The target, a DUF1653 domain-containing protein from Bacillota, had this sequence: MDRELPRQDEIWRHFKNKLYRIVAIAQHTETGEQLVVYQAMYGDGGTYARPLDMFMSEVDRDKYPEVEQEYRFVRVE

The starting binder, a nanobody of 115 residues, had this one: QLQLVESGGGLVQAGGSMRLSCAASRNVRRVELGWHRQAPGKQRELVAKILLGVPEYADSVKGRFTISRDNTKNTVYLQMNSLKVEDTAVYYCAAKDWRDRQSYWGQGTQVTVSS

Structure prediction before any mutation:
Amino acid sequence: MDRELPRQDEIWRHFKNKLYRIVAIAQHTETGEQLVVYQAMYGDGGTYARPLDMFMSEVDRDKYPEVEQEYRFVRVE
Amino acid sequence: QLQLVESGGGLVQAGGSMRLSCAASRNVRRVELGWHRQAPGKQRELVAKILLGVPEYADSVKGRFTISRDNTKNTVYLQMNSLKVEDTAVYYCAAKDWRDRQSYWGQGTQVTVSS
């Protein structure tokens, strides 16, 4: 089930109700791995990178059985 | 430049309700909007904030206060129910634009809860 990839300036919500702005999808020059670069819209506004497959992955239902959101991150804007 | 103008404050009896409004001078669809308060002799504290339908509340107001917004009017609201004397404070509208990390504040509106 392919979802559309994150695009720059979209707003995505983590299943813990935290919001992030997509900065870019970057390619790691040493490994070739694609990384989603995103900025927290809370706290100190830190910038993070996560492998694309991990960013697009489903919520672990064994660890978080009450979470309604299917995926760890979903686009909201 | 973002200007914020609060309204709706005043005097209210304990157990009563009051609604605060804050109008923004430009589009705030993707801007975090919220309310802080400062009681005499205390530090300013977060009351509630909201961004893209995701609200957050201070523990002291959960279940009594509701934050909402009307993006067509660029306005954020704070519905305050079951008011207590301890809610007496100056209430400030606040905005934060996470793209440039700029924060903006209103001038404040007094809320006084009498027993």
């Amino acid at each position: 089930m392919d979802r559309e990839l994150p695009r720059q300036d979209e707003i995505w919500r983590h299943f813990k109700n935290k919001l992030y702005r997509i900065v870019a999808i970057a390619q790691h020059t040493e490994t070739g791995e694609q990384l989603v670069v995103y900025q927290a819209m809370y706290g100190d506004g830190g910038t993070y990178a996560r492998p694309l497959d991990m960013f697009m992955s489903e919520v672990d239902r064994d660890k978080y059985p009450e979470v309604e959101q299917e995926y760890r991150f979903v686009r909201v804007e | 430049q973002l200007q914020l103008v609060e309204s709706g404050g005043g005097l209210v009896q304990a157990g009563g309700s009051m609604r605060l409004s804050c109008a923004a001078s430009r589009n705030v669809r993707r801007v975090e909007l919220g309310w802080h308060r400062q009681a005499p002799g205390k530090q300013r504290e977060l009351v509630a904030k909201i961004l893209l339908g995701v609200p957050e509340y201070a523990d002291s107001v959960k279940g009594r206060f509701t934050i909402s917004r009307d993006n067509t009017k660029n306005t954020v609201y704070l519905q305050m129910n079951s008011l207590k004397v301890e809610d007496t404070a100056v209430y400030y509208c606040a905005a934060k634009d996470w793209r440039d990390r700029q924060s903006y504040w209103g001038q404040g509106t007094q809320v006084t809860v009498s027993s």

The site combined a hydrophobic patch (target I11, L19 and M41), a loop running from target M41 to G45, and the charged target residues D9, R21 and E77. In the binder's CDR1, R29 formed a salt bridge with target E77, and R30 formed one with target D9. In CDR2, L51, L52 and V54 covered the hydrophobic patch, while in CDR3, W98 and R101 hydrogen-bonded to the backbone of the target loop. Residues are numbered sequentially along each chain, not by an antibody convention.

All structures and changes in binding were predicted by computer, and none was measured in an experiment. Each mutant was made from the best design so far, called the parent, and was compared with it.

The first mutant, E32Y+V54E, ranked far worse than the starting design. Binder V54 had rested against target N17 and L19, whereas binder E32 had only grazed target M41. The mutant could not be placed reliably on the target, so its contacts were unknown. A carboxylate beside a leucine would be costly to strip of water, but the bulky tyrosine may also have contributed.

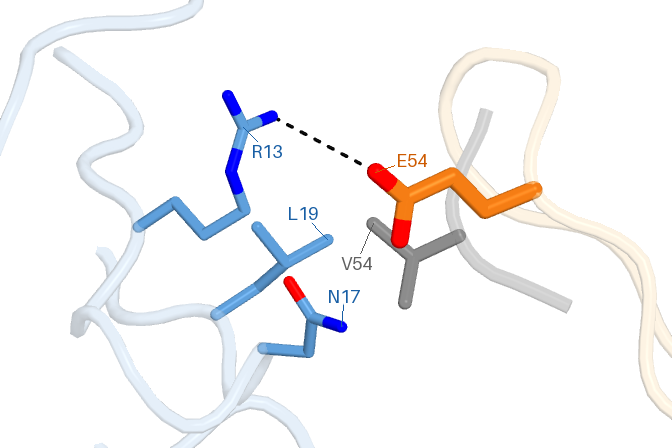
Binder edit V54E beside target R13, N17 and L19, with the old side chain in gray, the new one in orange and target residues in blue. Throughout, dashed lines are the polar contacts of just the one model drawn; a bond that most other predictions lack is treated as absent in the text.

R29H+R101D ranked worse. In the parent, R29 had paired with target E77, and R101 had lain against target G45 and hydrogen-bonded to its backbone. No dependable model of the new complex emerged. Histidine is short and mostly neutral, and an aspartate side chain cannot donate a hydrogen bond to a carbonyl, so either edit could have removed a polar anchor.

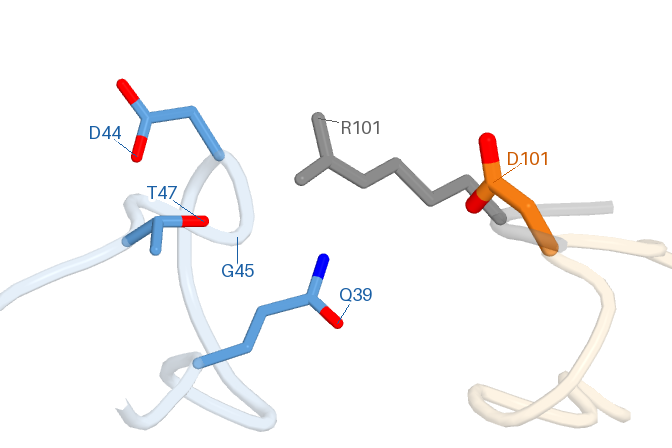
Binder edit R101D near target Q39, D44, G45 and T47.

The single edit W98V also ranked worse. The tryptophan had spread across target M41, Y42, G43 and G45, with a hydrogen bond to the M41 backbone. Although the mutant's position on the target was uncertain, a small branched side chain probably could not cover this stretch of loop as a broad ring had.

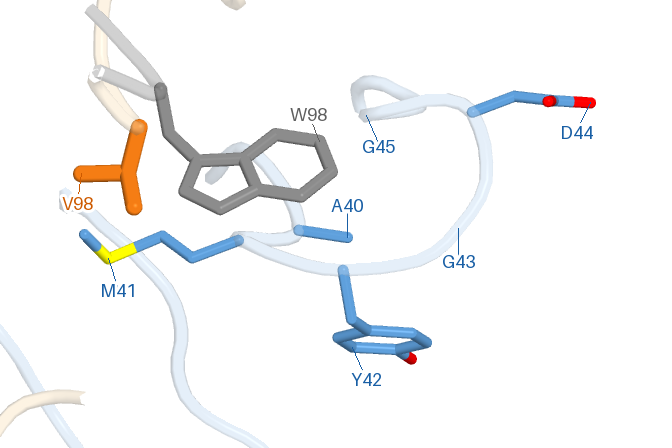
Binder edit W98V, laid onto the parent's pose, with target A40 through G45.

With R30W, the design ranked worse. The arginine had made a salt bridge with target D9, hydrogen-bonded to that residue's backbone and leaned on target I11 and E77. The prediction settled on no clear arrangement for the mutant. Tryptophan offered plenty of packing surface but no positive charge, which suggested that the pairing with the aspartate mattered.

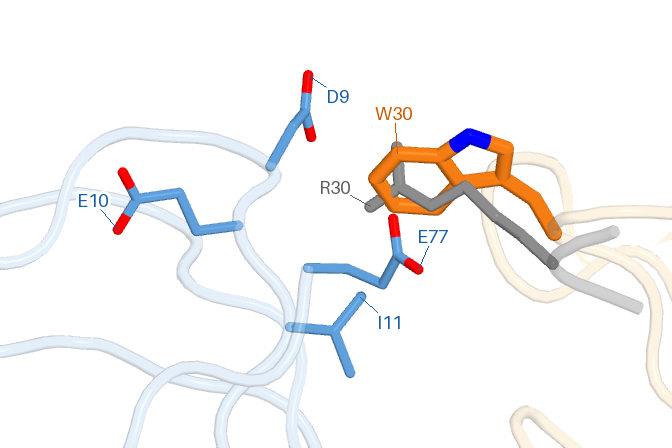
Binder edit R30W among target D9, E10, I11 and E77.

R30L+E32I ranked worse than the parent and gave no trustworthy complex. Leucine could not reproduce the polar bonds from binder R30 to target D9, while isoleucine replaced a glutamate that had hardly reached target M41. The loss of the arginine seemed the likelier cause, although the two effects were not separated.

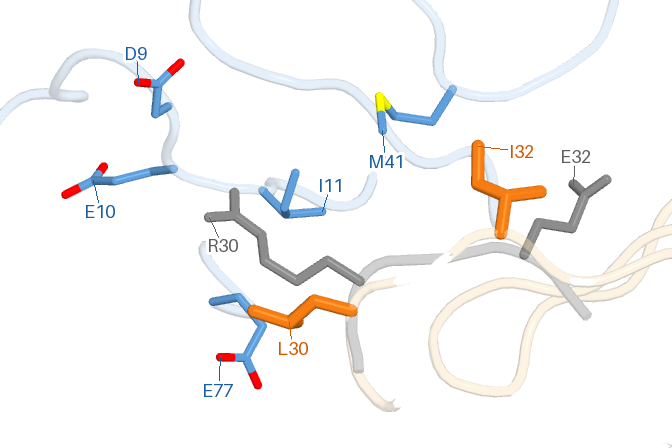
Binder edits R30L+E32I with target D9, I11, M41 and E77.

Tyrosine at the same position, R30Y, likewise ranked worse. Its contacts could not be assigned with confidence. A phenol can both pack and donate a hydrogen bond, but it cannot form the arginine's salt bridge with target D9, and the missing charge was again a plausible explanation.

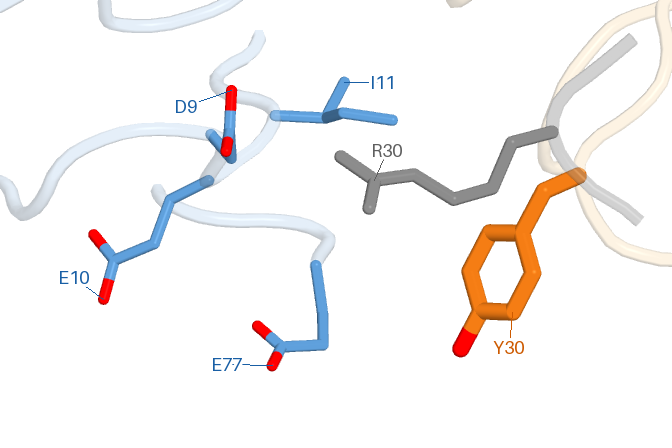
Binder edit R30Y among target D9, E10, I11 and E77.

R99N ranked better. The binder's arginine had made only glancing contact with target D9 and R21, whereas the asparagine formed a hydrogen bond with target R21. A neutral amide can accept such a bond from a guanidinium group, so the edit probably turned an unproductive approach of like charges into a useful contact. This mutant became the parent.

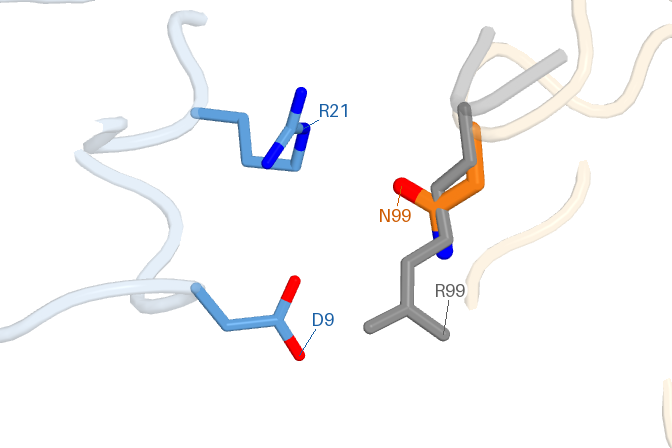
Binder edit R99N beside target D9 and R21.

Against the new parent, W98L+R101H ranked far worse. Both original residues had gripped the target loop: binder W98 through packing with target M41 and Y42 and a bond to the M41 backbone, and binder R101 through bonds to the backbone of target D44 and G45. The mutant had no well-defined placement. Shortening both side chains may have loosened two holds on the same loop at once.

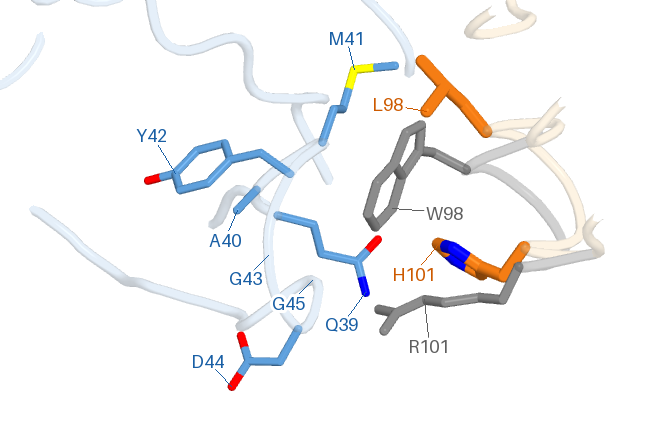
Binder edits W98L+R101H, laid onto the parent's pose, with target Q39 through G45.

L52K+W98I ranked far worse as well, and its docking was unresolved. Binder L52 had sat against target I11, L19 and E77, so lysine brought a charge to a largely nonpolar surface. Isoleucine, like valine and leucine before it, lacked the flat ring that had met target M41 and Y42. Either change could have accounted for the decline.

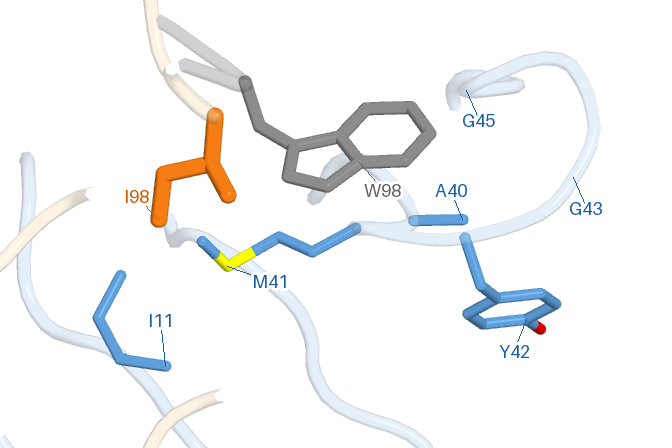
Binder edit W98I, laid onto the parent's pose, with target I11, M41, Y42, G43 and G45.

The pair P55I+W98Y ranked better. Y98 kept the packing against target M41 and Y42 and also reached target G45. The tryptophan's bond to the M41 backbone disappeared, and the backbone of Y98 instead bonded to target Q39. Elsewhere, binder R30 stopped packing against target E77, as did binder R101 against target G45.

Binder position 55 made no steady contact with the target as either proline or isoleucine. The tyrosine was thus the more visible explanation, but an indirect effect of removing the proline could not be excluded. Both edits were carried forward alongside R99N.

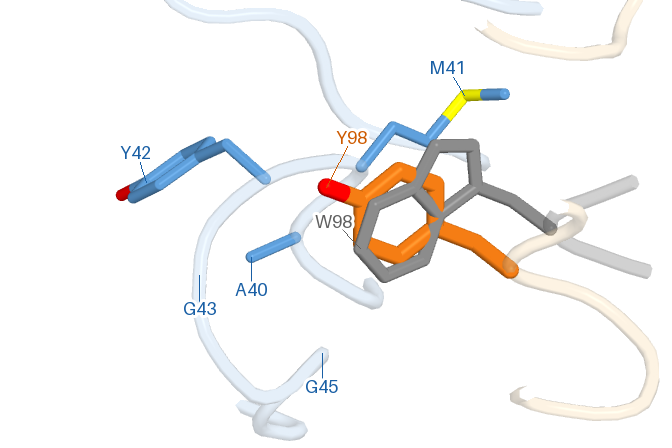
Binder edit W98Y against target A40, M41, Y42, G43 and G45.

V54I+N99R ranked about level with this parent and was not kept. I54 retained the valine's contact with target L19 but lost that with target N17. Binder N99 had by now only a marginal contact with target R21. The restored arginine formed a salt bridge with target D9 but also brought its charge close to R21, so attraction and repulsion may have roughly cancelled.

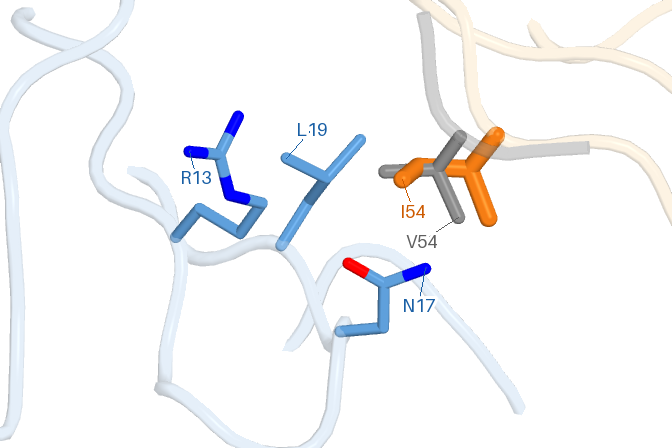
Binder edit V54I near target R13, N17 and L19.

L52Y+R101N left the ranking essentially unchanged. Y52 preserved the leucine's packing with target I11 and L19, extended to target V76 and E77, and hydrogen-bonded to E77, against which binder R29 now also packed. N101, however, lost the arginine's bond to the backbone of target G45 and merely brushed target D44. A gain in CDR2 may have offset a loss in CDR3, or both edits may have been neutral. The parent was retained.

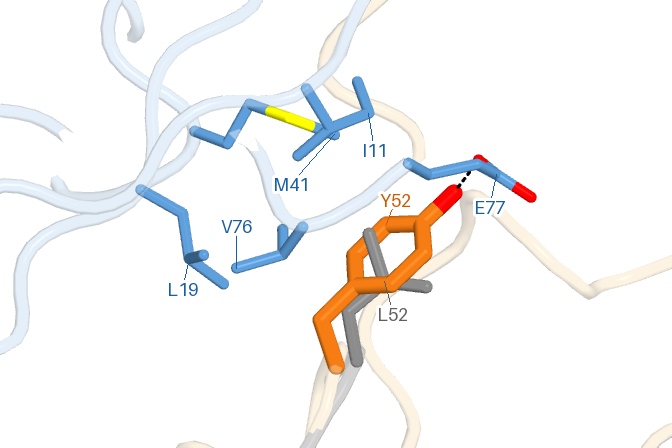
Binder edit L52Y with target I11, L19, M41, V76 and E77.

The mutant L51F+Y98E ranked far worse and could not be positioned with any certainty. Binder L51 had fitted against target L19 and M41, where phenylalanine would need more room. Glutamate replaced the ring that had covered target M41, Y42 and G45 with a charged group poorly suited to such packing. The result agreed with a preference for an aromatic residue at position 98, without isolating it.

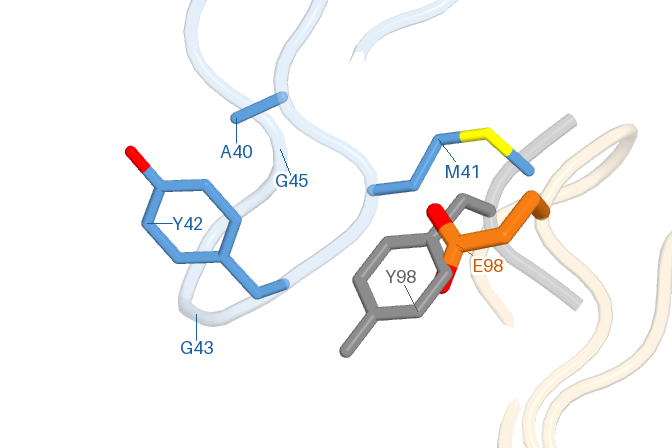
Binder edit Y98E, laid onto the parent's pose, with target M41, Y42, G43 and G45.

For L51V+V54W, the ranking was again far worse. The shorter V51 scarcely reached target L19 and M41, both of which the leucine had contacted. W54 lay against target R13 and L19 in place of N17 and L19, and binder K96 gained a hydrogen bond to the backbone of target G43. These new contacts did not rescue the design, perhaps because the hydrophobic patch was less well filled.

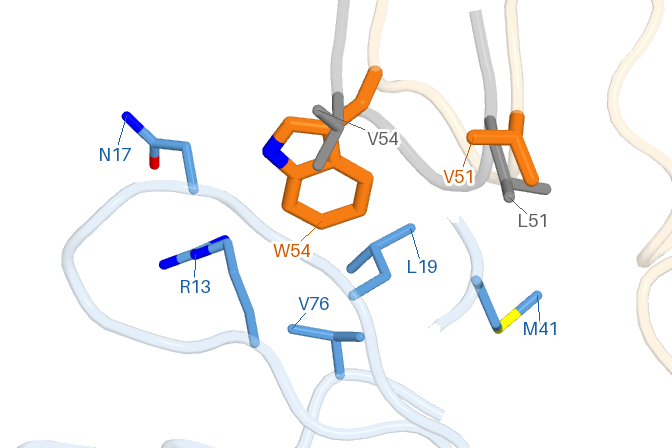
Binder edits L51V+V54W with target R13, N17, L19, M41 and V76.

R30Y+L52I ranked worse. In this parent, R30 formed salt bridges with both target D9 and E77, bonded to the D9 backbone and touched target I11. Y30 engaged only E77, through packing and a hydrogen bond. Meanwhile, I52 kept target I11 but exchanged target L19 for E77. Since R30Y alone had been harmful in the starting design, it probably explained at least part of the loss.

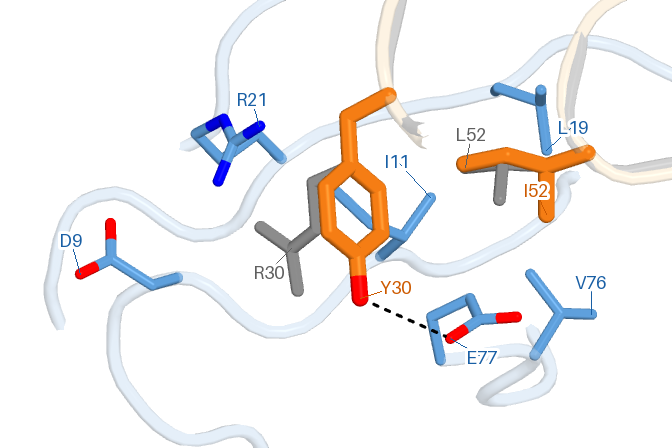
Binder edits R30Y+L52I with target D9, I11, L19 and E77.

L51F+K96L ranked far worse. F51 still met target L19 and M41, while L96 lost the lysine's faint contact with target G43. The binder also shifted on the target. Its Y98 lost the bond to target Q39 and the packing with target Y42, and its R101 let go of the target G45 backbone. In exchange, Y98 bonded to the backbone of target M41, and binder R29 packed against target E77. The larger ring may have levered the binder out of position, although K96L could also have disturbed CDR3.

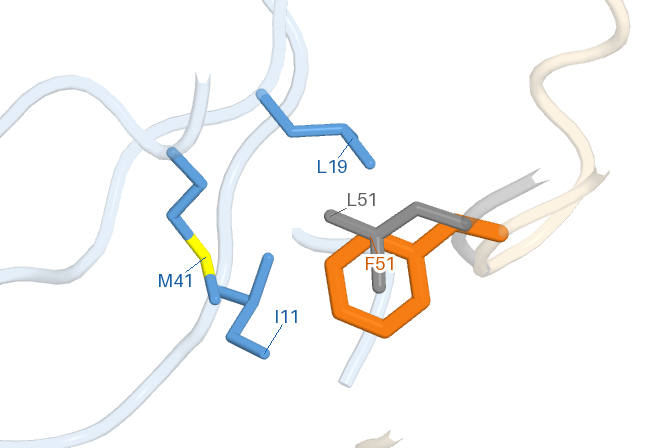
Binder edit L51F against target I11, L19 and M41.

Two leucines, R30L+V54L, gave a mutant that ranked far worse. L54 met the same target residues as the valine, N17 and L19. L30, in contrast, lost the salt bridges with target D9 and E77 and the bond to the D9 backbone, and only skimmed target I11, M41 and E77. The contacts therefore pointed to position 30 as the likely source of the drop.

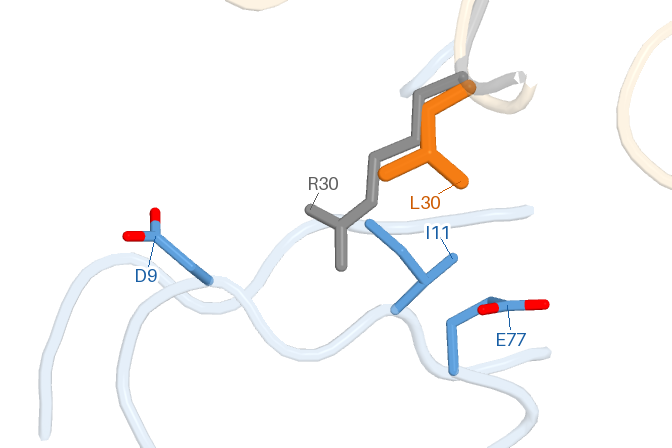
Binder edit R30L beside target D9, I11 and E77.

N99K+D100L ranked better and became the parent. Where the asparagine had hardly touched target R21, K99 packed against it and formed a salt bridge with target D9. Lysine's flexible chain and compact charged tip may have let it reach the aspartate without the close approach of like charges seen with arginine. Binder K96 also gained a hydrogen bond to the backbone of target G43. Position 100 had no steady target contact before or after, but removing its negative charge could have helped indirectly.

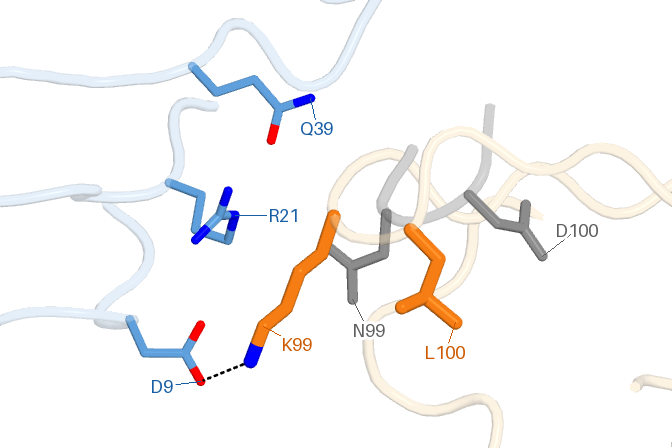
Binder edits N99K+D100L near target D9, R21 and Q39.

K96N+K99Y ranked worse. N96 lost the bond to the backbone of target G43, and Y99 kept the packing with target R21 but gave up the salt bridge with target D9. Binder Y98 also lost contact with target G45. The polar bonds of the two lysines appeared useful, although their separate contributions remained unknown.

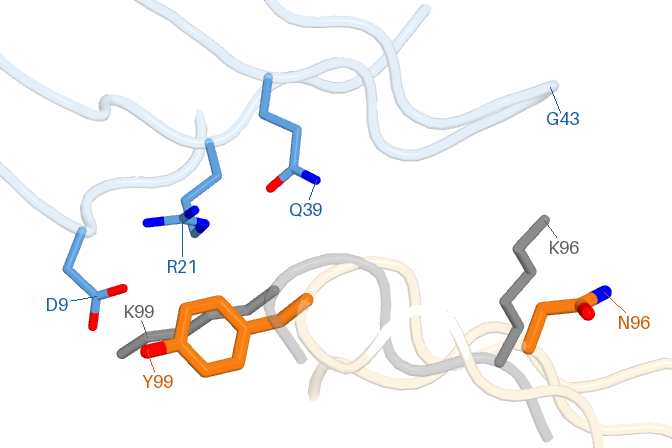
Binder edits K96N+K99Y with target D9, R21, Q39 and G43.

The best design overall carried P55I+W98Y+R99K+D100L relative to the start. It ranked far better than the starting nanobody, and its interface was predicted with confidence. Its sequence was: QLQLVESGGGLVQAGGSMRLSCAASRNVRRVELGWHRQAPGKQRELVAKILLGVIEYADSVKGRFTISRDNTKNTVYLQMNSLKVEDTAVYYCAAKDYKLRQSYWGQGTQVTVSS

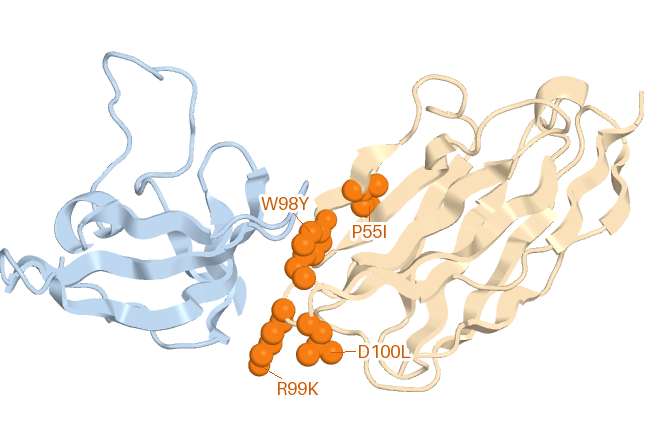
The whole final complex, with the target in pale blue, the binder in pale orange and the side chains that differ from the start as orange spheres.

Taken together, the predictions favored a binder that met the target's acidic residues with positive charge. Arginine at binder position 30 bridged target D9 and E77, supported by binder R29 at E77, and every mutant with an aromatic or aliphatic replacement at 30 ranked worse. Over target I11, L19 and M41, they favored the hydrophobic set of binder L51, L52 and V54. Tyrosine at 52 and isoleucine at 54 appeared tolerable, whereas resizing L51 or placing a charge at 52 or 54 accompanied large losses, always in paired edits.

Along the target loop, the predictions favored an aromatic ring at binder position 98, tyrosine in the best design, with the long hydrogen-bond donors K96 and R101 on either side. In the final complex, K96 bonded to the backbone of target G43, and R101 to the backbone of target G45 and to target T47. Mutants with an aliphatic or acidic residue at 98 all fared poorly. At binder position 99, the favored side chain was a lysine that could pair with target D9 while keeping its charge clear of target R21.